# Designing a minibinder against a DUF1840 protein

The binder covers a mixed surface on its target, a DUF1840 domain-containing protein from Chromatiales. Strands offer hydrophobic side chains and backbone edges, a loop presents tyrosines, and a helix completes the site.

Target sequence: MIVTFHSKDYYPITMFGEAALQLIEKMGCTPKVPGAIYAEDVPQALWQLQQNLEDLPQDLTATVAAEAAEAQVSLHTRAVPLLEMLRGAAKKQHNISWD

Starting binder, 94 residues: DNDIEEIVDKYAELIESGPGKDFKRIILNIASSGGPKDAKKIIRKLARRARPYKKELISELEEFIEAIESGEYGESFREYVREFKELLREIRSQ

Structure prediction before any mutation:
Amino acid sequence: MIVTFHSKDYYPITMFGEAALQLIEKMGCTPKVPGAIYAEDVPQALWQLQQNLEDLPQDLTATVAAEAAEAQVSLHTRAVPLLEMLRGAAKKQHNISWD
Amino acid sequence: DNDIEEIVDKYAELIESGPGKDFKRIILNIASSGGPKDAKKIIRKLARRARPYKKELISELEEFIEAIESGEYGESFREYVREFKELLREIRSQ
């Protein structure tokens, strides 16, 4: 499954759906596709994602099964462009959606 | 597989459409979408579809590797450097 995040003036972010659903949940949103948050809620979503990523056990990044290591790159690494989208959307008061 | 082809299709369409040719963003988003080998496959396929922009893609991929090595992203993409250097050699040889 593939999920794409959208925000005005930001390049779309396409990622594998398993990681996307985990990030959506860590934003404090229902982990469902499709979905959206209004601009007013973006600062809260940004803050929640930042907090939840900092609370991740090191085991997720250090627990490497040989075959799964490629697909299990840390959620923080996968969140890099989404964090930038959230920061920009918070500043410019844009909505964010995913499908 | 189908997911990799779908991602390649989406970025190829974006290159042809209005937001277009932000290869710095494209590389960052692809690297974040999966592991190093999946990202390598996606960029390889995209380079074949976007032949007029091959020089820009190479330049931005080089800059991304340098940013990783300089610590701009902390530890996030360090495991990608080997695969992306191999990819550069492949693309340059075409």

Every structure and binding effect here is computed, and none is measured. Each variant is made from, and compared with, the best design so far, called the template.

## Across the strand and helix surfaces

What happens with S33F/P36K in the binder?

Prediction: Computed binding goes down sharply. In the template, S33 in helix 2 lies against target M15, and P36 in helix 3 against target V73. The variant cannot be placed reliably. Crowding or the loss of proline's rigidity could be responsible.

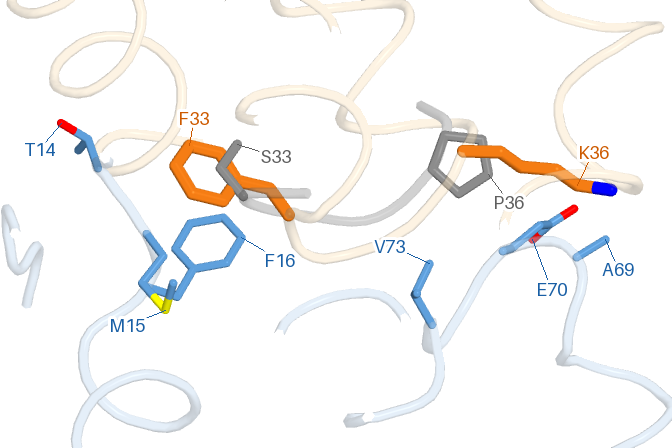
S33F/P36K near target M15, F16 and V73, with old side chains gray, new ones orange and target residues blue. In every panel, a dashed line is a polar contact in that particular model; some don't hold up in repeat predictions, and the text doesn't count them.

How does E6L/S32N fare?

Prediction: It is strongly damaging. Binder E6, in helix 1, originally touches target I2, while S32 in helix 2 meets target R78 and P81. The variant's position is uncertain, and neither mutation can be blamed individually.

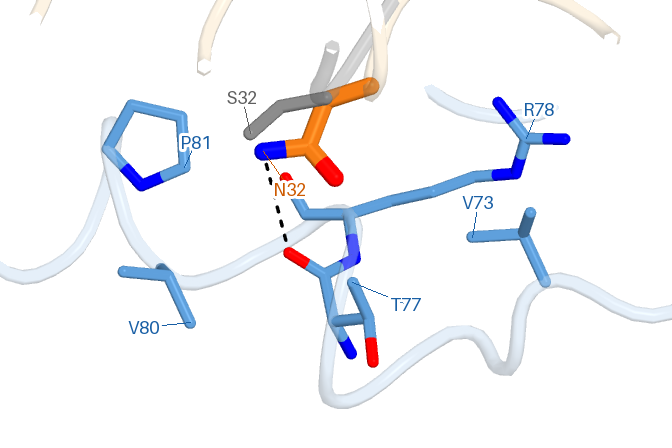
S32N near target T77, R78 and P81.

## Around target Y11 and the helical patch

What does K21M do in the loop before helix 2?

Prediction: Binding is essentially unchanged, so the template stays. The lysine has no lasting contact, whereas methionine reaches target Y11. An added hydrophobic contact need not bring a gain.

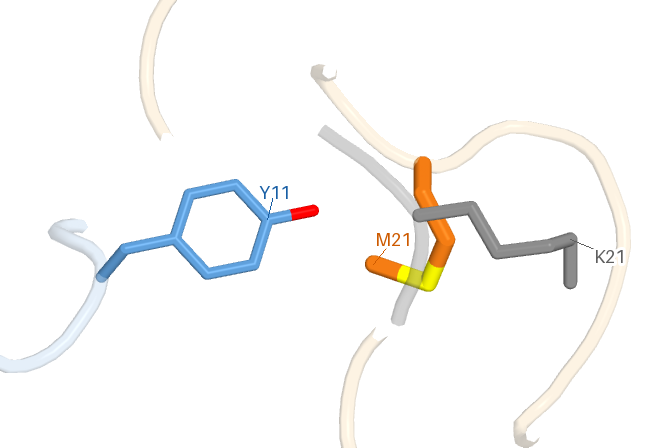
K21M beside target Y11.

And R25W, in helix 2?

Prediction: It is tolerated, but not adopted. Arginine touches only target Y11. Tryptophan also reaches target Y10, I13, P81 and E84 and hydrogen-bonds to the Y11 backbone. Binder I26 and S33 lose packing, which may offset these additions.

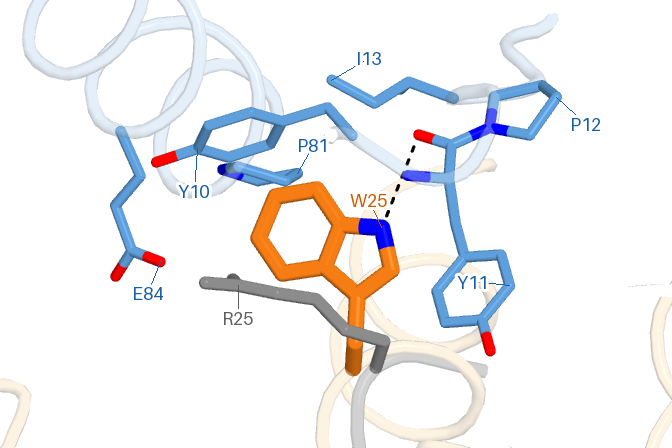
R25W among target Y10, Y11, I13, P81 and E84.

What follows from F77W, in a later binder loop?

Prediction: The modelled interaction gets much weaker. Phenylalanine rests on target T77 and V80, and with tryptophan no dependable arrangement emerges. The larger ring may not fit there.

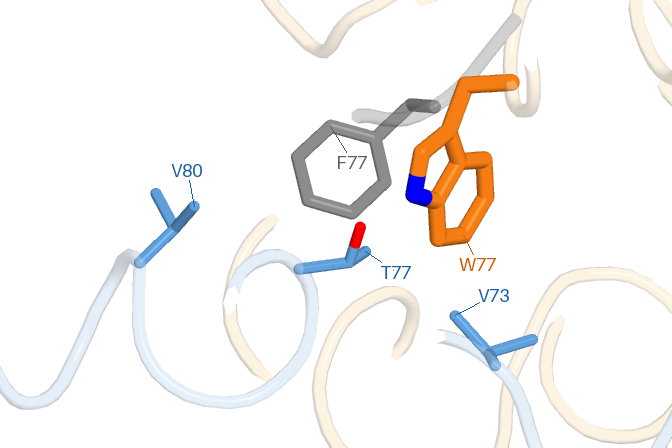
F77W, laid onto the earlier design's pose, near target V73, T77 and V80.

How does R25L/Y80I compare?

Prediction: Computed binding stays about level, and the template stands. Leucine keeps arginine's contact with target Y11, while isoleucine in helix 5 gives up tyrosine's contact with target V73. That contact seems dispensable, at least in this pairing.

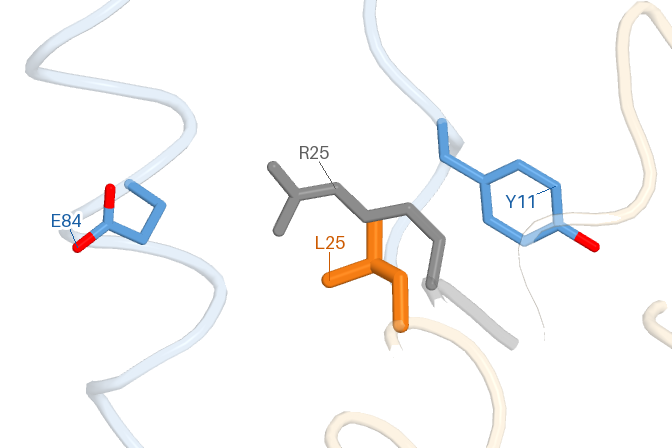
R25L near target Y11 and E84.

What about S32Q?

Prediction: Binding is greatly reduced. Serine sits against target R78 and P81, but the glutamine variant finds no convincing placement. Together with the earlier asparagine variant, this suggests little room here.

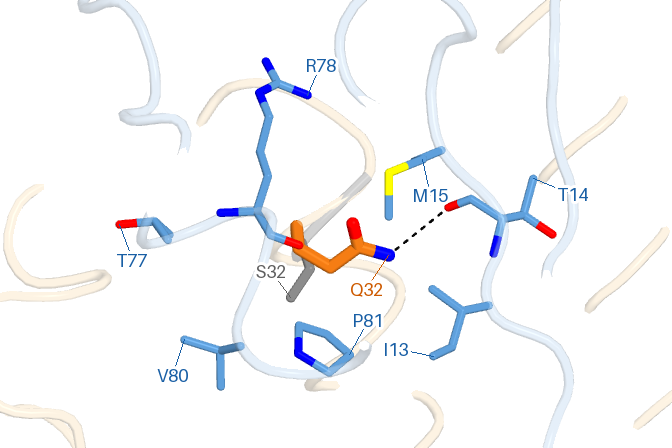
S32Q near target M15, T77, R78 and P81.

How does R25H perform?

Prediction: It is superior by the score and becomes the template. Histidine keeps arginine's contact with target Y11 and adds Y10. Tryptophan reaches both too, so the advantage may lie in a compact ring that fits without displacing binder I26.

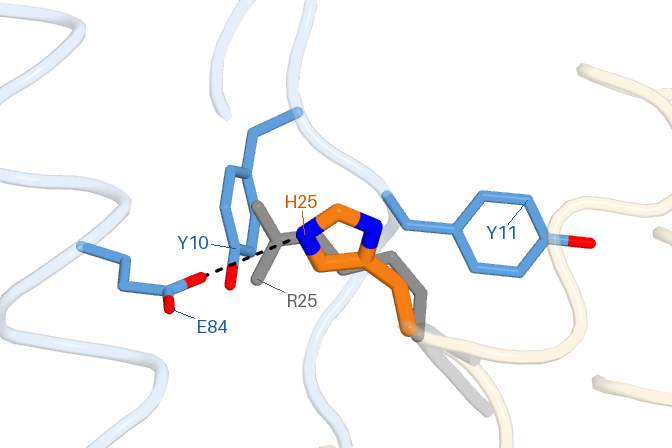
R25H beside target Y10, Y11 and E84.

What is the effect of S32A?

Prediction: It is tolerated, with no gain to carry forward. Alanine touches target R78 and P81 just as serine does, suggesting that small size matters more than the hydroxyl.

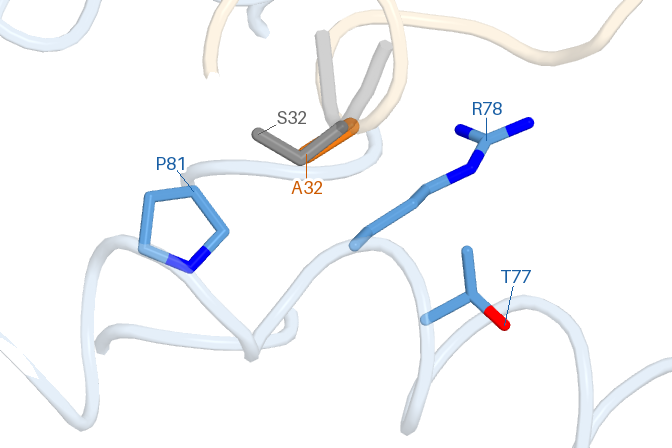
S32A near target T77, R78 and P81.

What does S76T do in the binder's later loop?

Prediction: Computed binding goes down. Both side chains touch target T77, but binder L28 loses target P81 and binder Y73 loses target V80. The extra methyl group may shift the neighbouring packing.

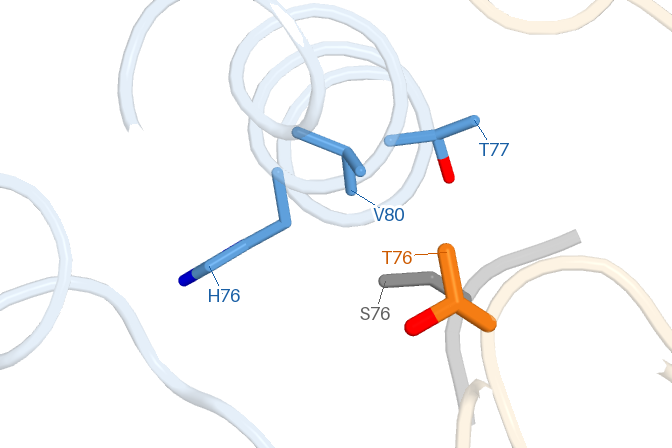
S76T near target H76, T77 and V80.

## The target's loop and adjoining strand

How does K21M/S33A fare?

Prediction: It is inferior by the score. Methionine again reaches target Y11. Where serine only grazes the target, alanine's backbone hydrogen-bonds to target F16 and R78. However, binder Y11, L14 and I26 all lose target Y11. K21M is neutral on the earlier template, which casts suspicion on S33A without isolating it.

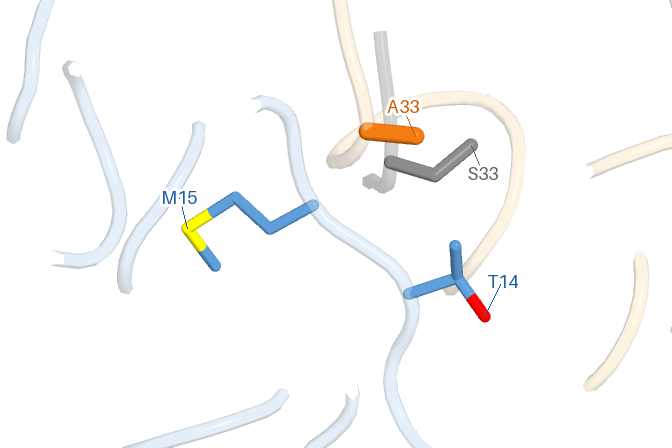
S33A near target T14 and M15.

What comes of Y11L/P19Q in the binder?

Prediction: The modelled interaction weakens greatly. Binder Y11, in helix 1, normally lies against target Y11 and T14 and hydrogen-bonds to the P12 backbone, while P19 in the following loop just brushes target Y11. The variant's placement is unreliable. Losing the tyrosine is a plausible cause, though losing proline may contribute.

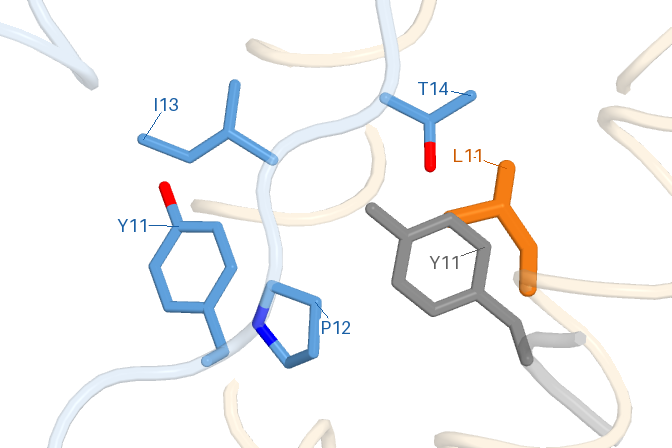
Y11L near target Y11, P12, I13 and T14.

And L14V, also in helix 1?

Prediction: Binding is reduced. Valine still touches target Y11 and P12, but contacts rearrange around it: binder I7 loses target F16, binder Y11 loses target Y11, and binder N29 loses target I13. The shorter side chain may seat the helix differently.

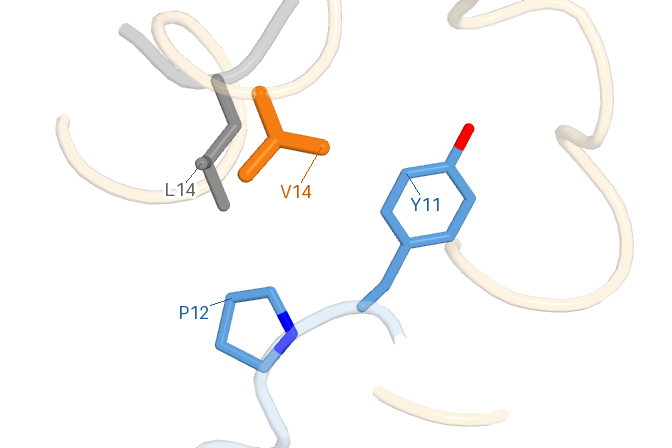
L14V beside target Y11 and P12.

What does N29H do in helix 2?

Prediction: Computed binding goes up, making this the template. Histidine keeps asparagine's contact with target I13 and its hydrogen bond to the P12 backbone. It adds packing against target Y10, Y11 and P81 and a hydrogen bond to Y10. A polar ring seems well suited to a spot offering both nonpolar surface and hydrogen-bond partners.

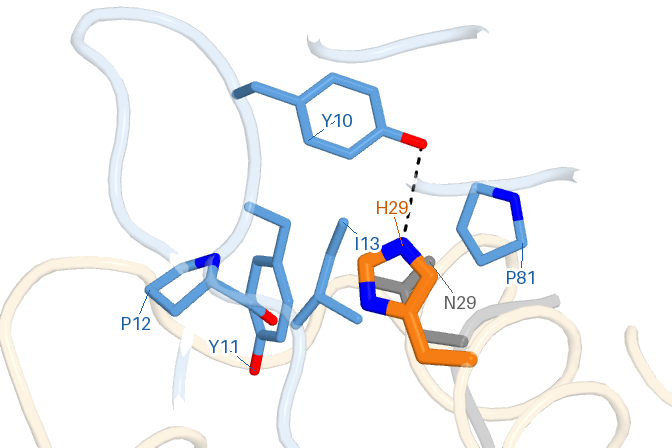
N29H among target Y10, Y11, P12, I13 and P81.

## The binder's first helix and the loop after it

What is the effect of E5D, in helix 1?

Prediction: It is damaging. Neither side chain keeps contact with the target, so contacts do not explain the result. Aspartate's lower preference for helices is one possibility.

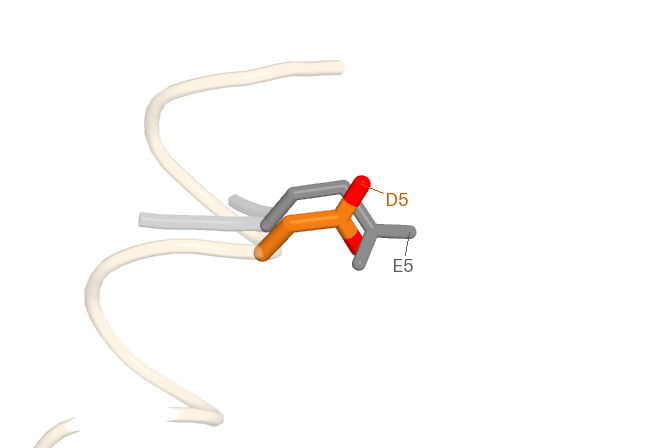
E5D, with no target residue close enough to draw.

How does D22P fare in the loop?

Prediction: The modelled interaction gets weaker. Proline loses aspartate's contact with target Y11, and binder Y11, G20 and I26 lose theirs too. The loop's shape may have changed.

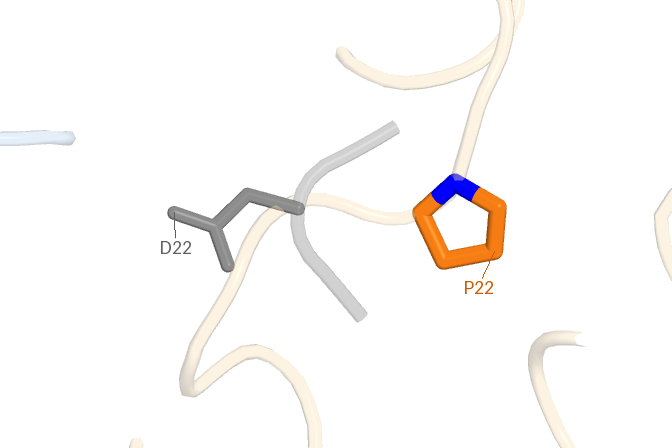
D22P, with the old binder laid onto the new pose and no target residue close enough to draw.

What about D22S?

Prediction: Computed binding goes down steeply. Serine still touches target Y11, yet binder Y11, L14 and I26 no longer do. Both replacements suggest that aspartate organizes the packing around this tyrosine, though the contacts do not explain why serine costs more.

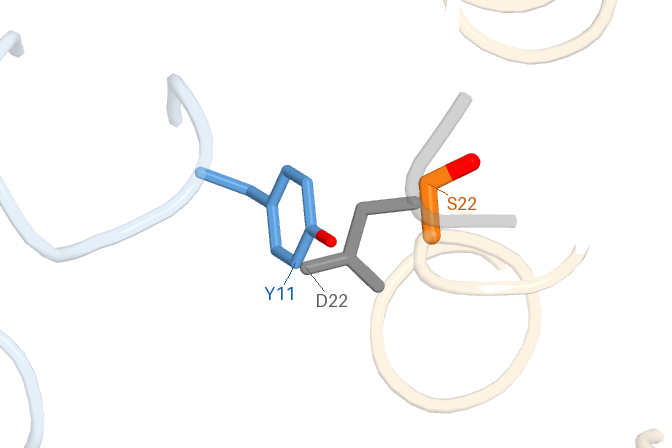
D22S beside target Y11.

What happens with D3E/P19W?

Prediction: Binding is improved, and both mutations are kept. Glutamate in helix 1 retains target F16 but loses aspartate's contact with I2 and its hydrogen bond to the M1 backbone. Tryptophan extends proline's coverage of target Y11 and P12 to D9 and Y10. The broad ring plausibly helps, but neither mutation is tested alone.

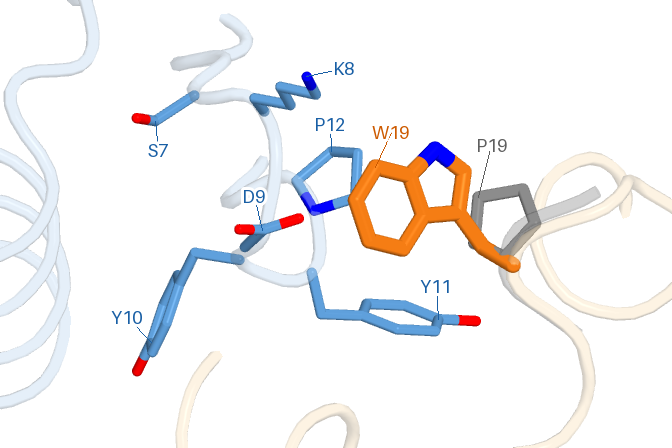
P19W along target D9, Y10, Y11 and P12.

## The complete interface

The best design carries D3E/P19W/R25H/N29H. Its predicted binding is far better than the starting binder's, and its interface is modelled with confidence.

Final binder: DNEIEEIVDKYAELIESGWGKDFKHIILHIASSGGPKDAKKIIRKLARRARPYKKELISELEEFIEAIESGEYGESFREYVREFKELLREIRSQ

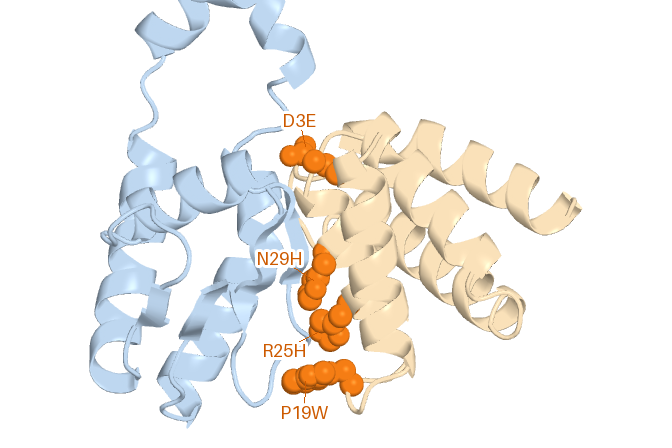
The final complex, with the target pale blue, the binder pale orange and side chains that differ from the start as orange spheres.

The predictions favor a binder that wraps the target's Y10, Y11 and P12. Histidines at binder positions 25 and 29 supply compact, polar rings, and W19, in combination with E3, adds broad coverage. Binder Y11, L14, D22 and I26 complete this cluster, and variants that loosen several of its contacts with target Y11 fare worse.

On the strands, binder I7 provides hydrophobic packing against target I2, M15 and F16. Against the target's helix, the predictions favor serine or alanine at binder position 32, serine at 76 and phenylalanine at 77.

They argue against added bulk at those positions, valine at 14, aspartate at 5, and proline or serine at 22. Extra contacts alone do not ensure a predicted gain, and they appear most useful when the surrounding packing survives.